# Fitting a helical minibinder to a Caldisphaera acetyltransferase

A protein surface that mixes hydrophobic and charged side chains poses a double problem. A binder must cover the greasy groups while giving the nearby polar ones either a partner or access to water. This site on an acetyltransferase from Caldisphaera presents such a mixture across loops, strands and helices, and the binder is a helical protein of 84 residues.

Target sequence: MFDTGMIVRKANKNDLQGLSELIYRFYAFNEEFDSSWAISPNAREEANKMAENMINDPNINVYVAVYDNLLIGYIKSITNENPLLINNKIEIIKELYVKPQMRRSGIASLLIQKLSEEISKKGVKYIAVEFPVQNWIATDLYKKLGFRPYSTTYIKEV

Starting binder: MDFEELHKMLVKMRKVTAKMIRKEPDHDDVGQLFGQIFRLELAVNKQDPKKLPKIEKQVKAAYKTYLKLAKEVGIDPDDASDDN

Computed backbone of the complex, before any changes:
Amino acid sequence: MFDTGMIVRKANKNDLQGLSELIYRFYAFNEEFDSSWAISPNAREEANKMAENMINDPNINVYVAVYDNLLIGYIKSITNENPLLINNKIEIIKELYVKPQMRRSGIASLLIQKLSEEISKKGVKYIAVEFPVQNWIATDLYKKLGFRPYSTTYIKEV
Amino acid sequence: MDFEELHKMLVKMRKVTAKMIRKEPDHDDVGQLFGQIFRLELAVNKQDPKKLPKIEKQVKAAYKTYLKLAKEVGIDPDDASDDN
Repeated sequence: MFDTGMIVRKANKNDLQGLSELIYRFYAFNEEFDSSWAISPNAREEANKMAENMINDPNINVYVAVYDNLLIGYIKSITNENPLLINNKIEIIKELYVKPQMRRSGIASLLIQKLSEEISKKGVKYIAVEFPVQNWIATDLYKKLGFRPYSTTYIKEV
Repeated sequence: MDFEELHKMLVKMRKVTAKMIRKEPDHDDVGQLFGQIFRLELAVNKQDPKKLPKIEKQVKAAYKTYLKLAKEVGIDPDDASDDN
């Protein structure tokens, strides 16, 4: 078995600059799918803050894909808990982004697999994902990975 | 070429292409090559002998692109050393 130079691992402080760029790209990409996702004029600065916050927050799971020391993708999730349900813990993928040039190479699947392995150790049985409904790229990806529609969120301008 | 030889070739191309990315981070063709190299490394790693001729053809095609881009970016295609 050959070394591919690919590592999927927990994010750390040395990833902050690369992670901030990927976060910005994730939000910039998704803004095209719904006007409520319009990004802030300060989005680059806020991405820096978000990268730092999510690495330091123990309630946020962040894994990165690294190829020859270059960050090429990340996944961010939270554990949602509802003690009124038999399956009272669901891991929710909030963000998943892989550089467009690295698409169709299975990196998104590797990130999801790593997250799934880690949450399974904690007794979490389900993994879900949230994204703008018109994001057909995300829809196609998650359908191929065996995700099914689980819940809906409707939005209304007030 | 066998899988070990293809793997060694891909590792060299990966390291040099990473240098191209560091020098020109927004170069789309270099980014596409980087992804192609990764997919070929995965294919080689499966060691499926039925696919060896196709993989070899794809690696040789990637190598032609790699040489073109190395010249364009100004990176020595034979220098896989870990430079600062």

Every structure and binding effect described here is computed rather than measured. Each variant is built on and compared with the template, the best design so far, and its substitutions are carried forward only if it replaces that template. All substitutions are in the binder.

## 1. F3S + E4M + E41N

Were the binder to take on F3S + E4M + E41N, the predicted result would be a loss of binding, so the starting design remains the template. There, F3 and E4 of the first helix lie against target F2, while E41 of the second helix touches target T4 and hydrogen-bonds to target Y67. The variant has no reliable modelled pose. Serine gives up an aromatic surface and asparagine has less reach than glutamate, but no single cause can be identified.

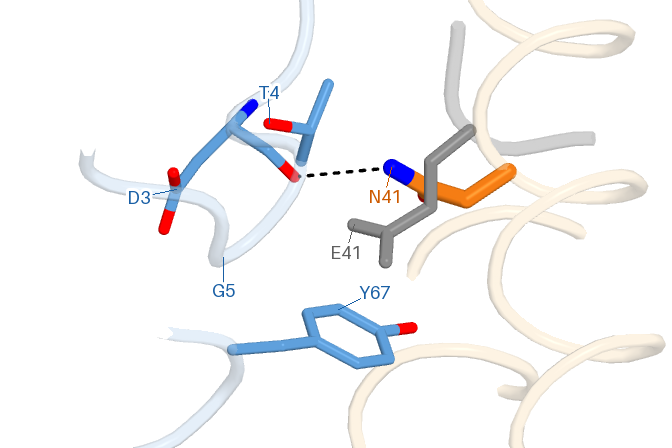
E41N near target D3, T4, G5 and Y67, with the old side chain gray, the new one orange and target residues blue. Each close-up shows one of several predicted models, with close polar atoms joined by dashes; the text follows the consensus of the predictions, so the two can differ.

## 2. E4A + A18R + F34V

Once E4A + A18R + F34V is in the sequence, predicted affinity is lower, and the set is dropped. In the template, E4 meets target F2, A18 sits against target D68, and F34 in the second helix covers target Y67, L70 and M102. The variant cannot be placed with confidence. Valine may be too small for that hydrophobic patch, and arginine, although complementary in charge to D68, may not fit where alanine does.

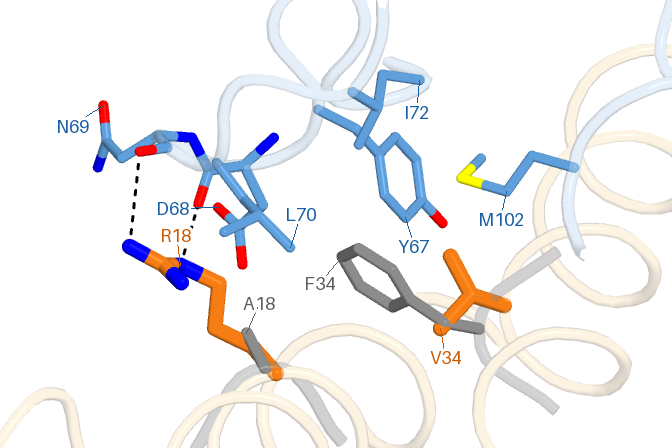
F34V and A18R near target Y67, D68, L70 and M102.

## 3. A18E + F34L + F38M

The A18E + F34L + F38M variant is predicted to be a far weaker binder than the template and is discarded. The original F38 nestles among target M6, Y67, M102, S105 and I107 and makes a backbone hydrogen bond with Y67. No dependable pose emerges once it and the neighbouring F34 both lose their rings. A18E also puts a negative charge where target D68 could repel it, so the blame cannot be apportioned.

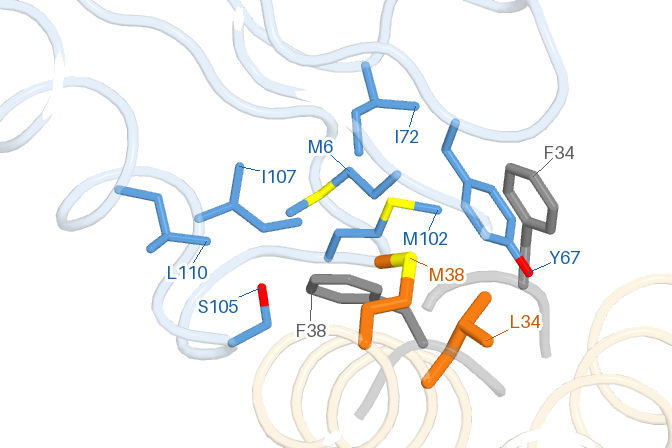
F38M and F34L near target M6, Y67, M102 and I107.

## 4. E4L + I21Y + E41D

With E4L + I21Y + E41D, predicted binding holds roughly steady, and the template stays. L4 still meets target F2. Y21, in the first helix, keeps the contact with target L70 and adds a hydrogen bond to target K99. The shorter D41 loses the bond to target Y67 and only grazes target D3 and T4. Binder D28, R39 and Q47 also let go of target Q101, S105 and F2, respectively. Gains and losses may simply cancel.

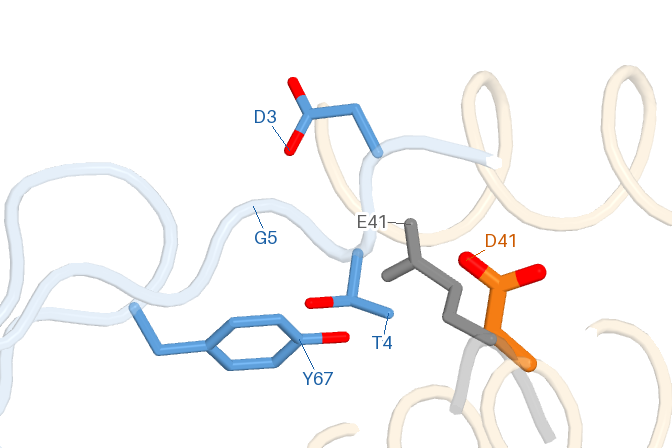
E41D near target D3, T4, G5 and Y67.

## 5. F38Y

Were the binder to take on F38Y, the predicted result would be improved binding, and this variant becomes the template. Tyrosine keeps the same target neighbours, M6, Y67, M102, S105 and I107, along with the backbone hydrogen bond. Binder R39 and Q47 lose their contacts with target S105 and F2. The gain belongs to this one substitution, although the contacts do not explain it. Plausibly the ring preserves the hydrophobic fit while the hydroxyl suits the pocket's polar rim.

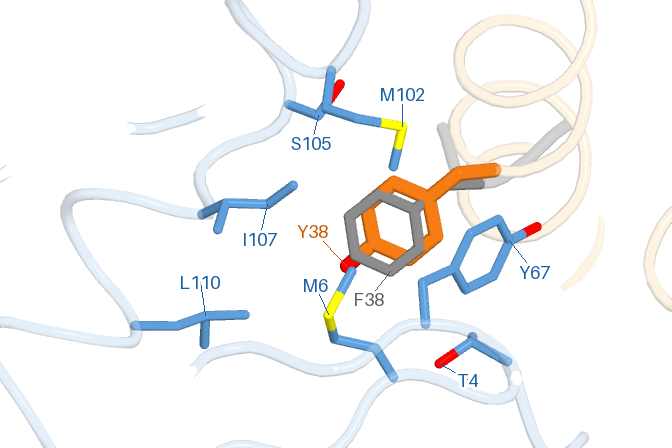
F38Y among target T4, M6, Y67, M102, S105 and I107.

## 6. E4K

Once E4K is in the sequence, predicted affinity is essentially unchanged, and the substitution is not retained here. Glutamate rests against target F2, whereas lysine only brushes it. Tolerance of a charge reversal suggests that this position contributes little electrostatically.

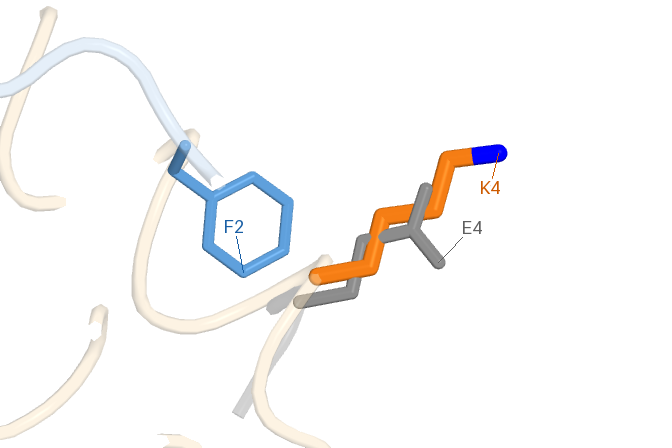
E4K beside target F2.

## 7. V44I

The V44I variant is predicted to bind about as well as the template, which stays in place. Either side chain reaches from the second helix to target F2. Binder Y38 gains contact with target T4, while binder E41 stops packing against target Y67. The extra carbon apparently adds little useful burial.

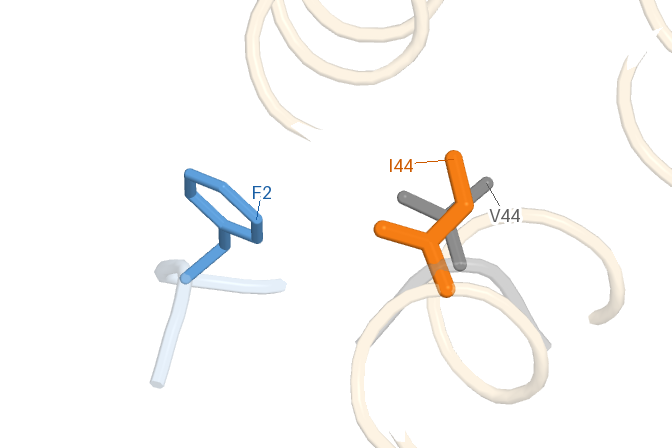
V44I beside target F2.

## 8. R14F + K15R + D28N

With R14F + K15R + D28N, predicted binding deteriorates sharply, and the set is rejected. In the template, R14 of the first helix lies against target Y67 and forms a salt bridge with target D68, which K15 scarcely reaches. D28, at the start of the second helix, hydrogen-bonds to target Q101. The variant has no trustworthy pose. Phenylalanine cannot pair with a carboxylate, so the missing salt bridge is a likely cause, though it is not tested alone.

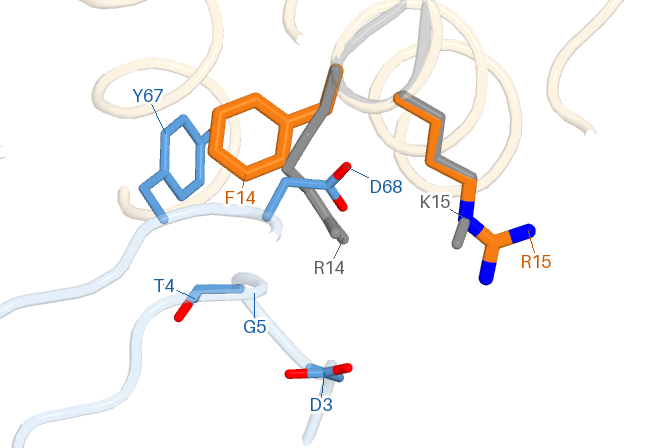
R14F and K15R near target T4, Y67 and D68, with the variant laid onto the earlier design's pose.

## 9. Y38D

Were the binder to take on Y38D, the predicted result would be a large loss of binding, so tyrosine stays. The ring that fills the space between target M6, Y67, M102 and I107 gives way to a short carboxylate, and the model no longer settles on a pose. Aspartate presumably leaves a cavity and is costly to strip of water in such nonpolar surroundings.

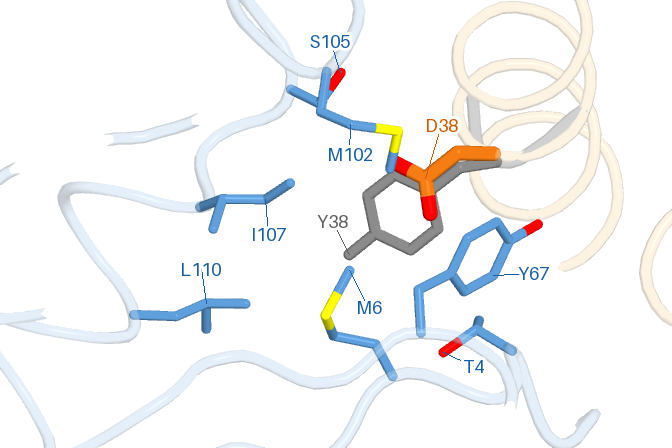
Y38D near target M6, Y67, M102 and I107, with the variant laid onto the earlier design's pose.

## 10. E4K + G31N + N45Q

Once E4K + G31N + N45Q is in the sequence, predicted affinity is higher, and all three pass into the new template. G31, in the second helix, hardly reaches target Q101, but N31 rests against it and hydrogen-bonds to target K99. Q45 preserves the hydrogen bond to the backbone of target F2, and K4 lies against that same residue. Binder Y38 and Q47 pick up contacts with target T4 and F2, respectively. Since E4K alone is neutral, the new amide at 31 is an attractive explanation, but its effect cannot be separated from the others.

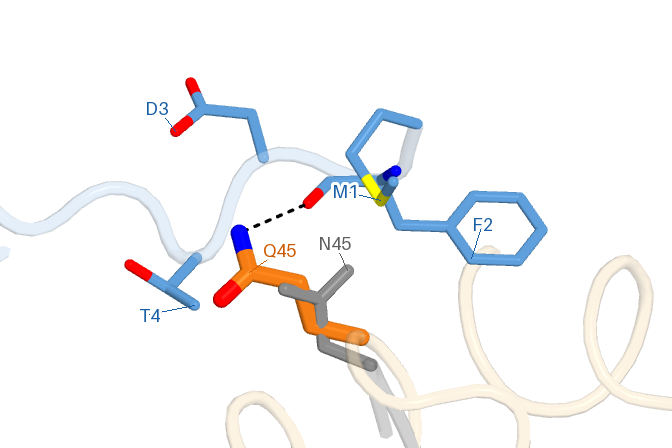
N45Q near target M1, F2, D3 and T4.

## 11. I21V + F34L + A61E

The I21V + F34L + A61E variant is about level with the template in predicted binding and is not adopted. V21 still touches target L70, which binder A18 now reaches too. L34 keeps target Y67 and exchanges L70 for M102. Position 61, in the third helix, makes no lasting target contact with either side chain. The hydrophobic patch appears to accept smaller aliphatic residues, which also suggests that F34L alone does not account for variant 3.

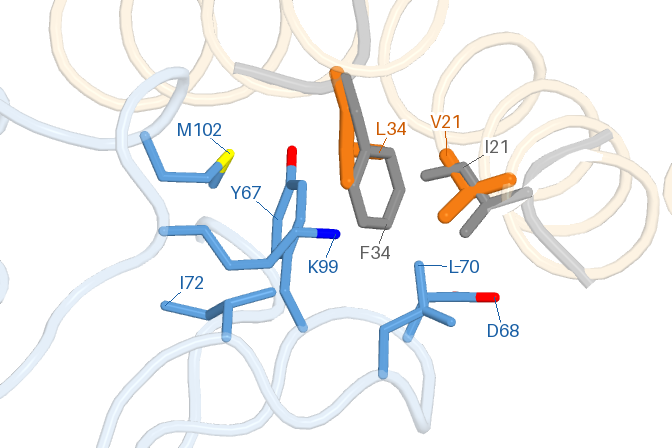
F34L and I21V near target Y67, L70 and M102.

## 12. F3Y + R22K + L42E

With F3Y + R22K + L42E, predicted binding falls steeply, and the template is kept. Y3 lies against target F2 just as phenylalanine does. R22, in the first helix, hydrogen-bonds to the backbone of target D68, whereas K22 merely leans on target L70. L42, in the second helix, packs against target T4, but E42 only skims T4 and S105. Losing the guanidinium bond or replacing a nonpolar contact with a charge could each be responsible.

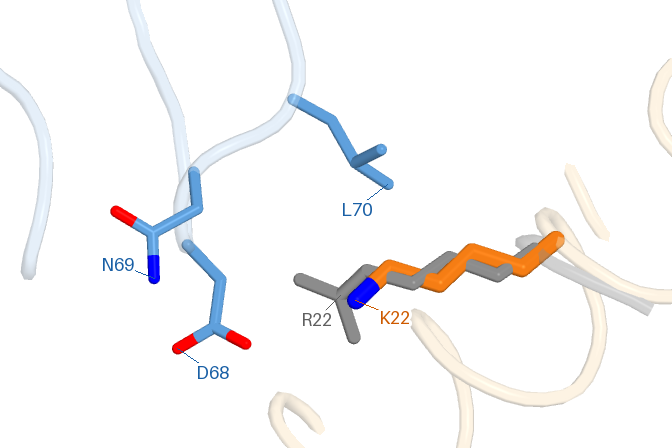
R22K near target D68, N69 and L70.

## 13. I21V + F34L + E41H

Were the binder to take on I21V + F34L + E41H, the predicted result would be better binding, and this becomes the template. V21 and L34 make the same contacts as in variant 11. H41 touches target T4 but gives up glutamate's packing and hydrogen bond with target Y67. Binder Y38 loses its backbone bond to Y67, and binder R14 and L42 no longer pack against target D68 and T4, respectively.

These losses do not explain the gain. Comparison with variant 11 points toward E41H, perhaps because it removes a negative charge near target D3. That remains an inference, since A61E also differs and E41H is never tested alone.

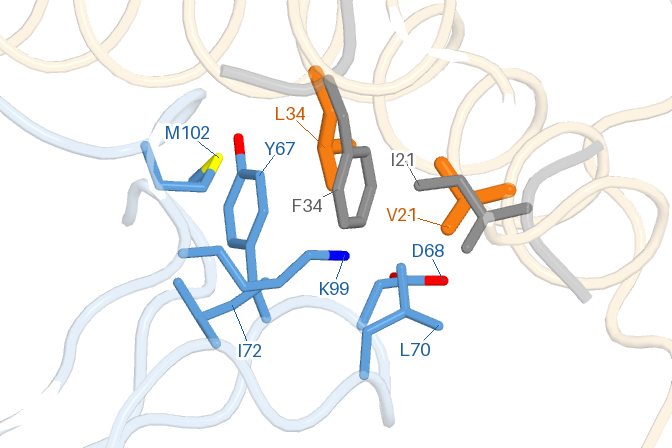
F34L and I21V beside target Y67, L70 and M102.

## 14. R22H + V44M + Q47W

Once R22H + V44M + Q47W is in the sequence, predicted affinity is much lower, and none is kept. H22 loses arginine's hydrogen bond to the backbone of target D68 and nearly loses target L70. M44 packs against target F2, which valine only grazes in this template, and W47, in a loop, maintains contact with F2. Binder H41 gains hydrogen bonds to target Y67 and the T4 backbone, while binder R14 regains packing on D68 and binder A18 loses it. Added contacts evidently do not guarantee a better design. As in variant 12, replacing R22 accompanies a large drop, which implicates arginine without isolating it.

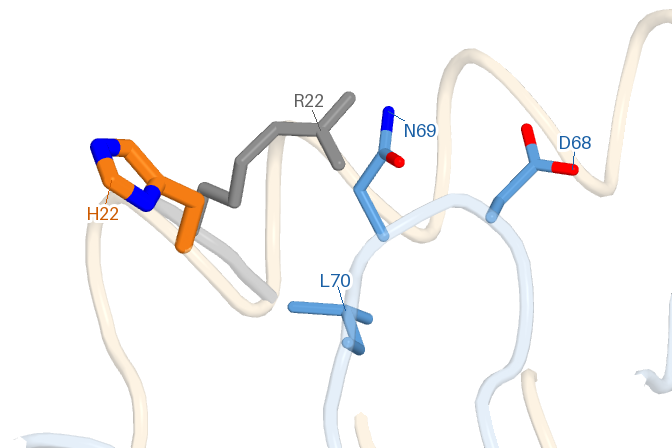
R22H near target D68, N69 and L70.

## 15. Q32N

The Q32N variant is much the same as the template in predicted binding, so glutamine stays. Q32, in the second helix, rests against target Q101, which the shorter asparagine barely reaches. Binder D28 also loses its hydrogen bond to Q101. These contacts probably contribute little, as is common for polar groups that water can satisfy instead.

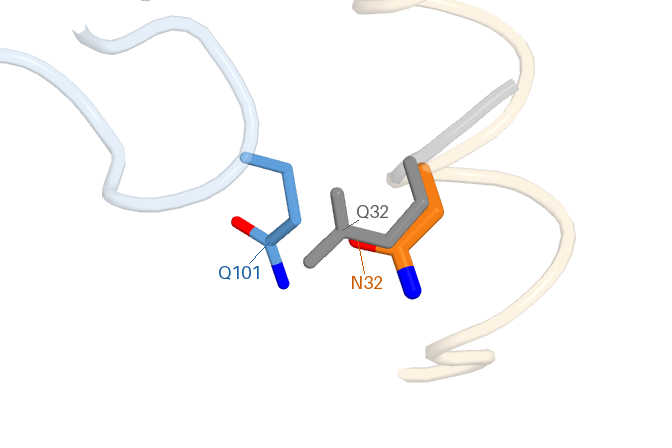
Q32N beside target Q101.

## What the target asks of a binder

The best design is variant 13, which carries E4K + I21V + G31N + F34L + F38Y + E41H + N45Q. It has a confidently modelled interface and is predicted to bind far better than the starting design.

Final binder: MDFKELHKMLVKMRKVTAKMVRKEPDHDDVNQLLGQIYRLHLAVQKQDPKKLPKIEKQVKAAYKTYLKLAKEVGIDPDDASDDN

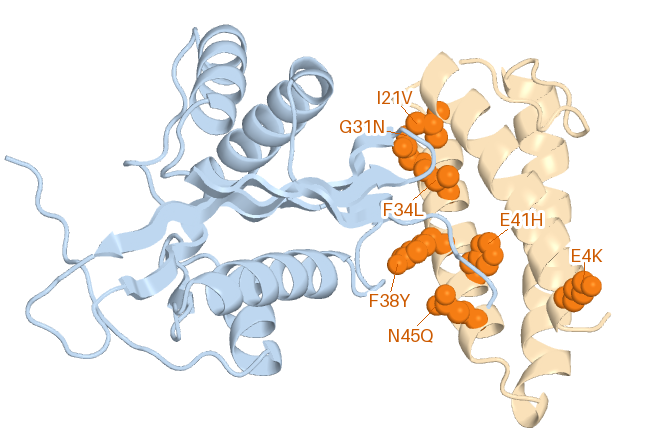
The final complex, with the target pale blue, the binder pale orange and side chains that differ from the start as orange spheres.

The predictions favor an aromatic residue at binder position 38, tyrosine over phenylalanine, set among target M6, Y67, M102 and I107. Beside it, leucine or phenylalanine serves at 34, and valine or isoleucine at 21 covers target L70. Around this core they favor keeping R14 for its salt bridge with target D68 and R22 for its bond to that residue's backbone. N31, reaching target K99, and H41, against target T4, belong to improved variants, although neither is isolated. Binder F3, H7, Q45 and Q47 surround target F2, while positions 4, 32 and 44 tolerate some change.

The clearest thing to avoid is a small charged residue at 38. On the less direct evidence of combined substitutions, the predictions also disfavor replacing either arginine, placing a long charged side chain at 18, shrinking 34 to valine, and putting a carboxylate at 42.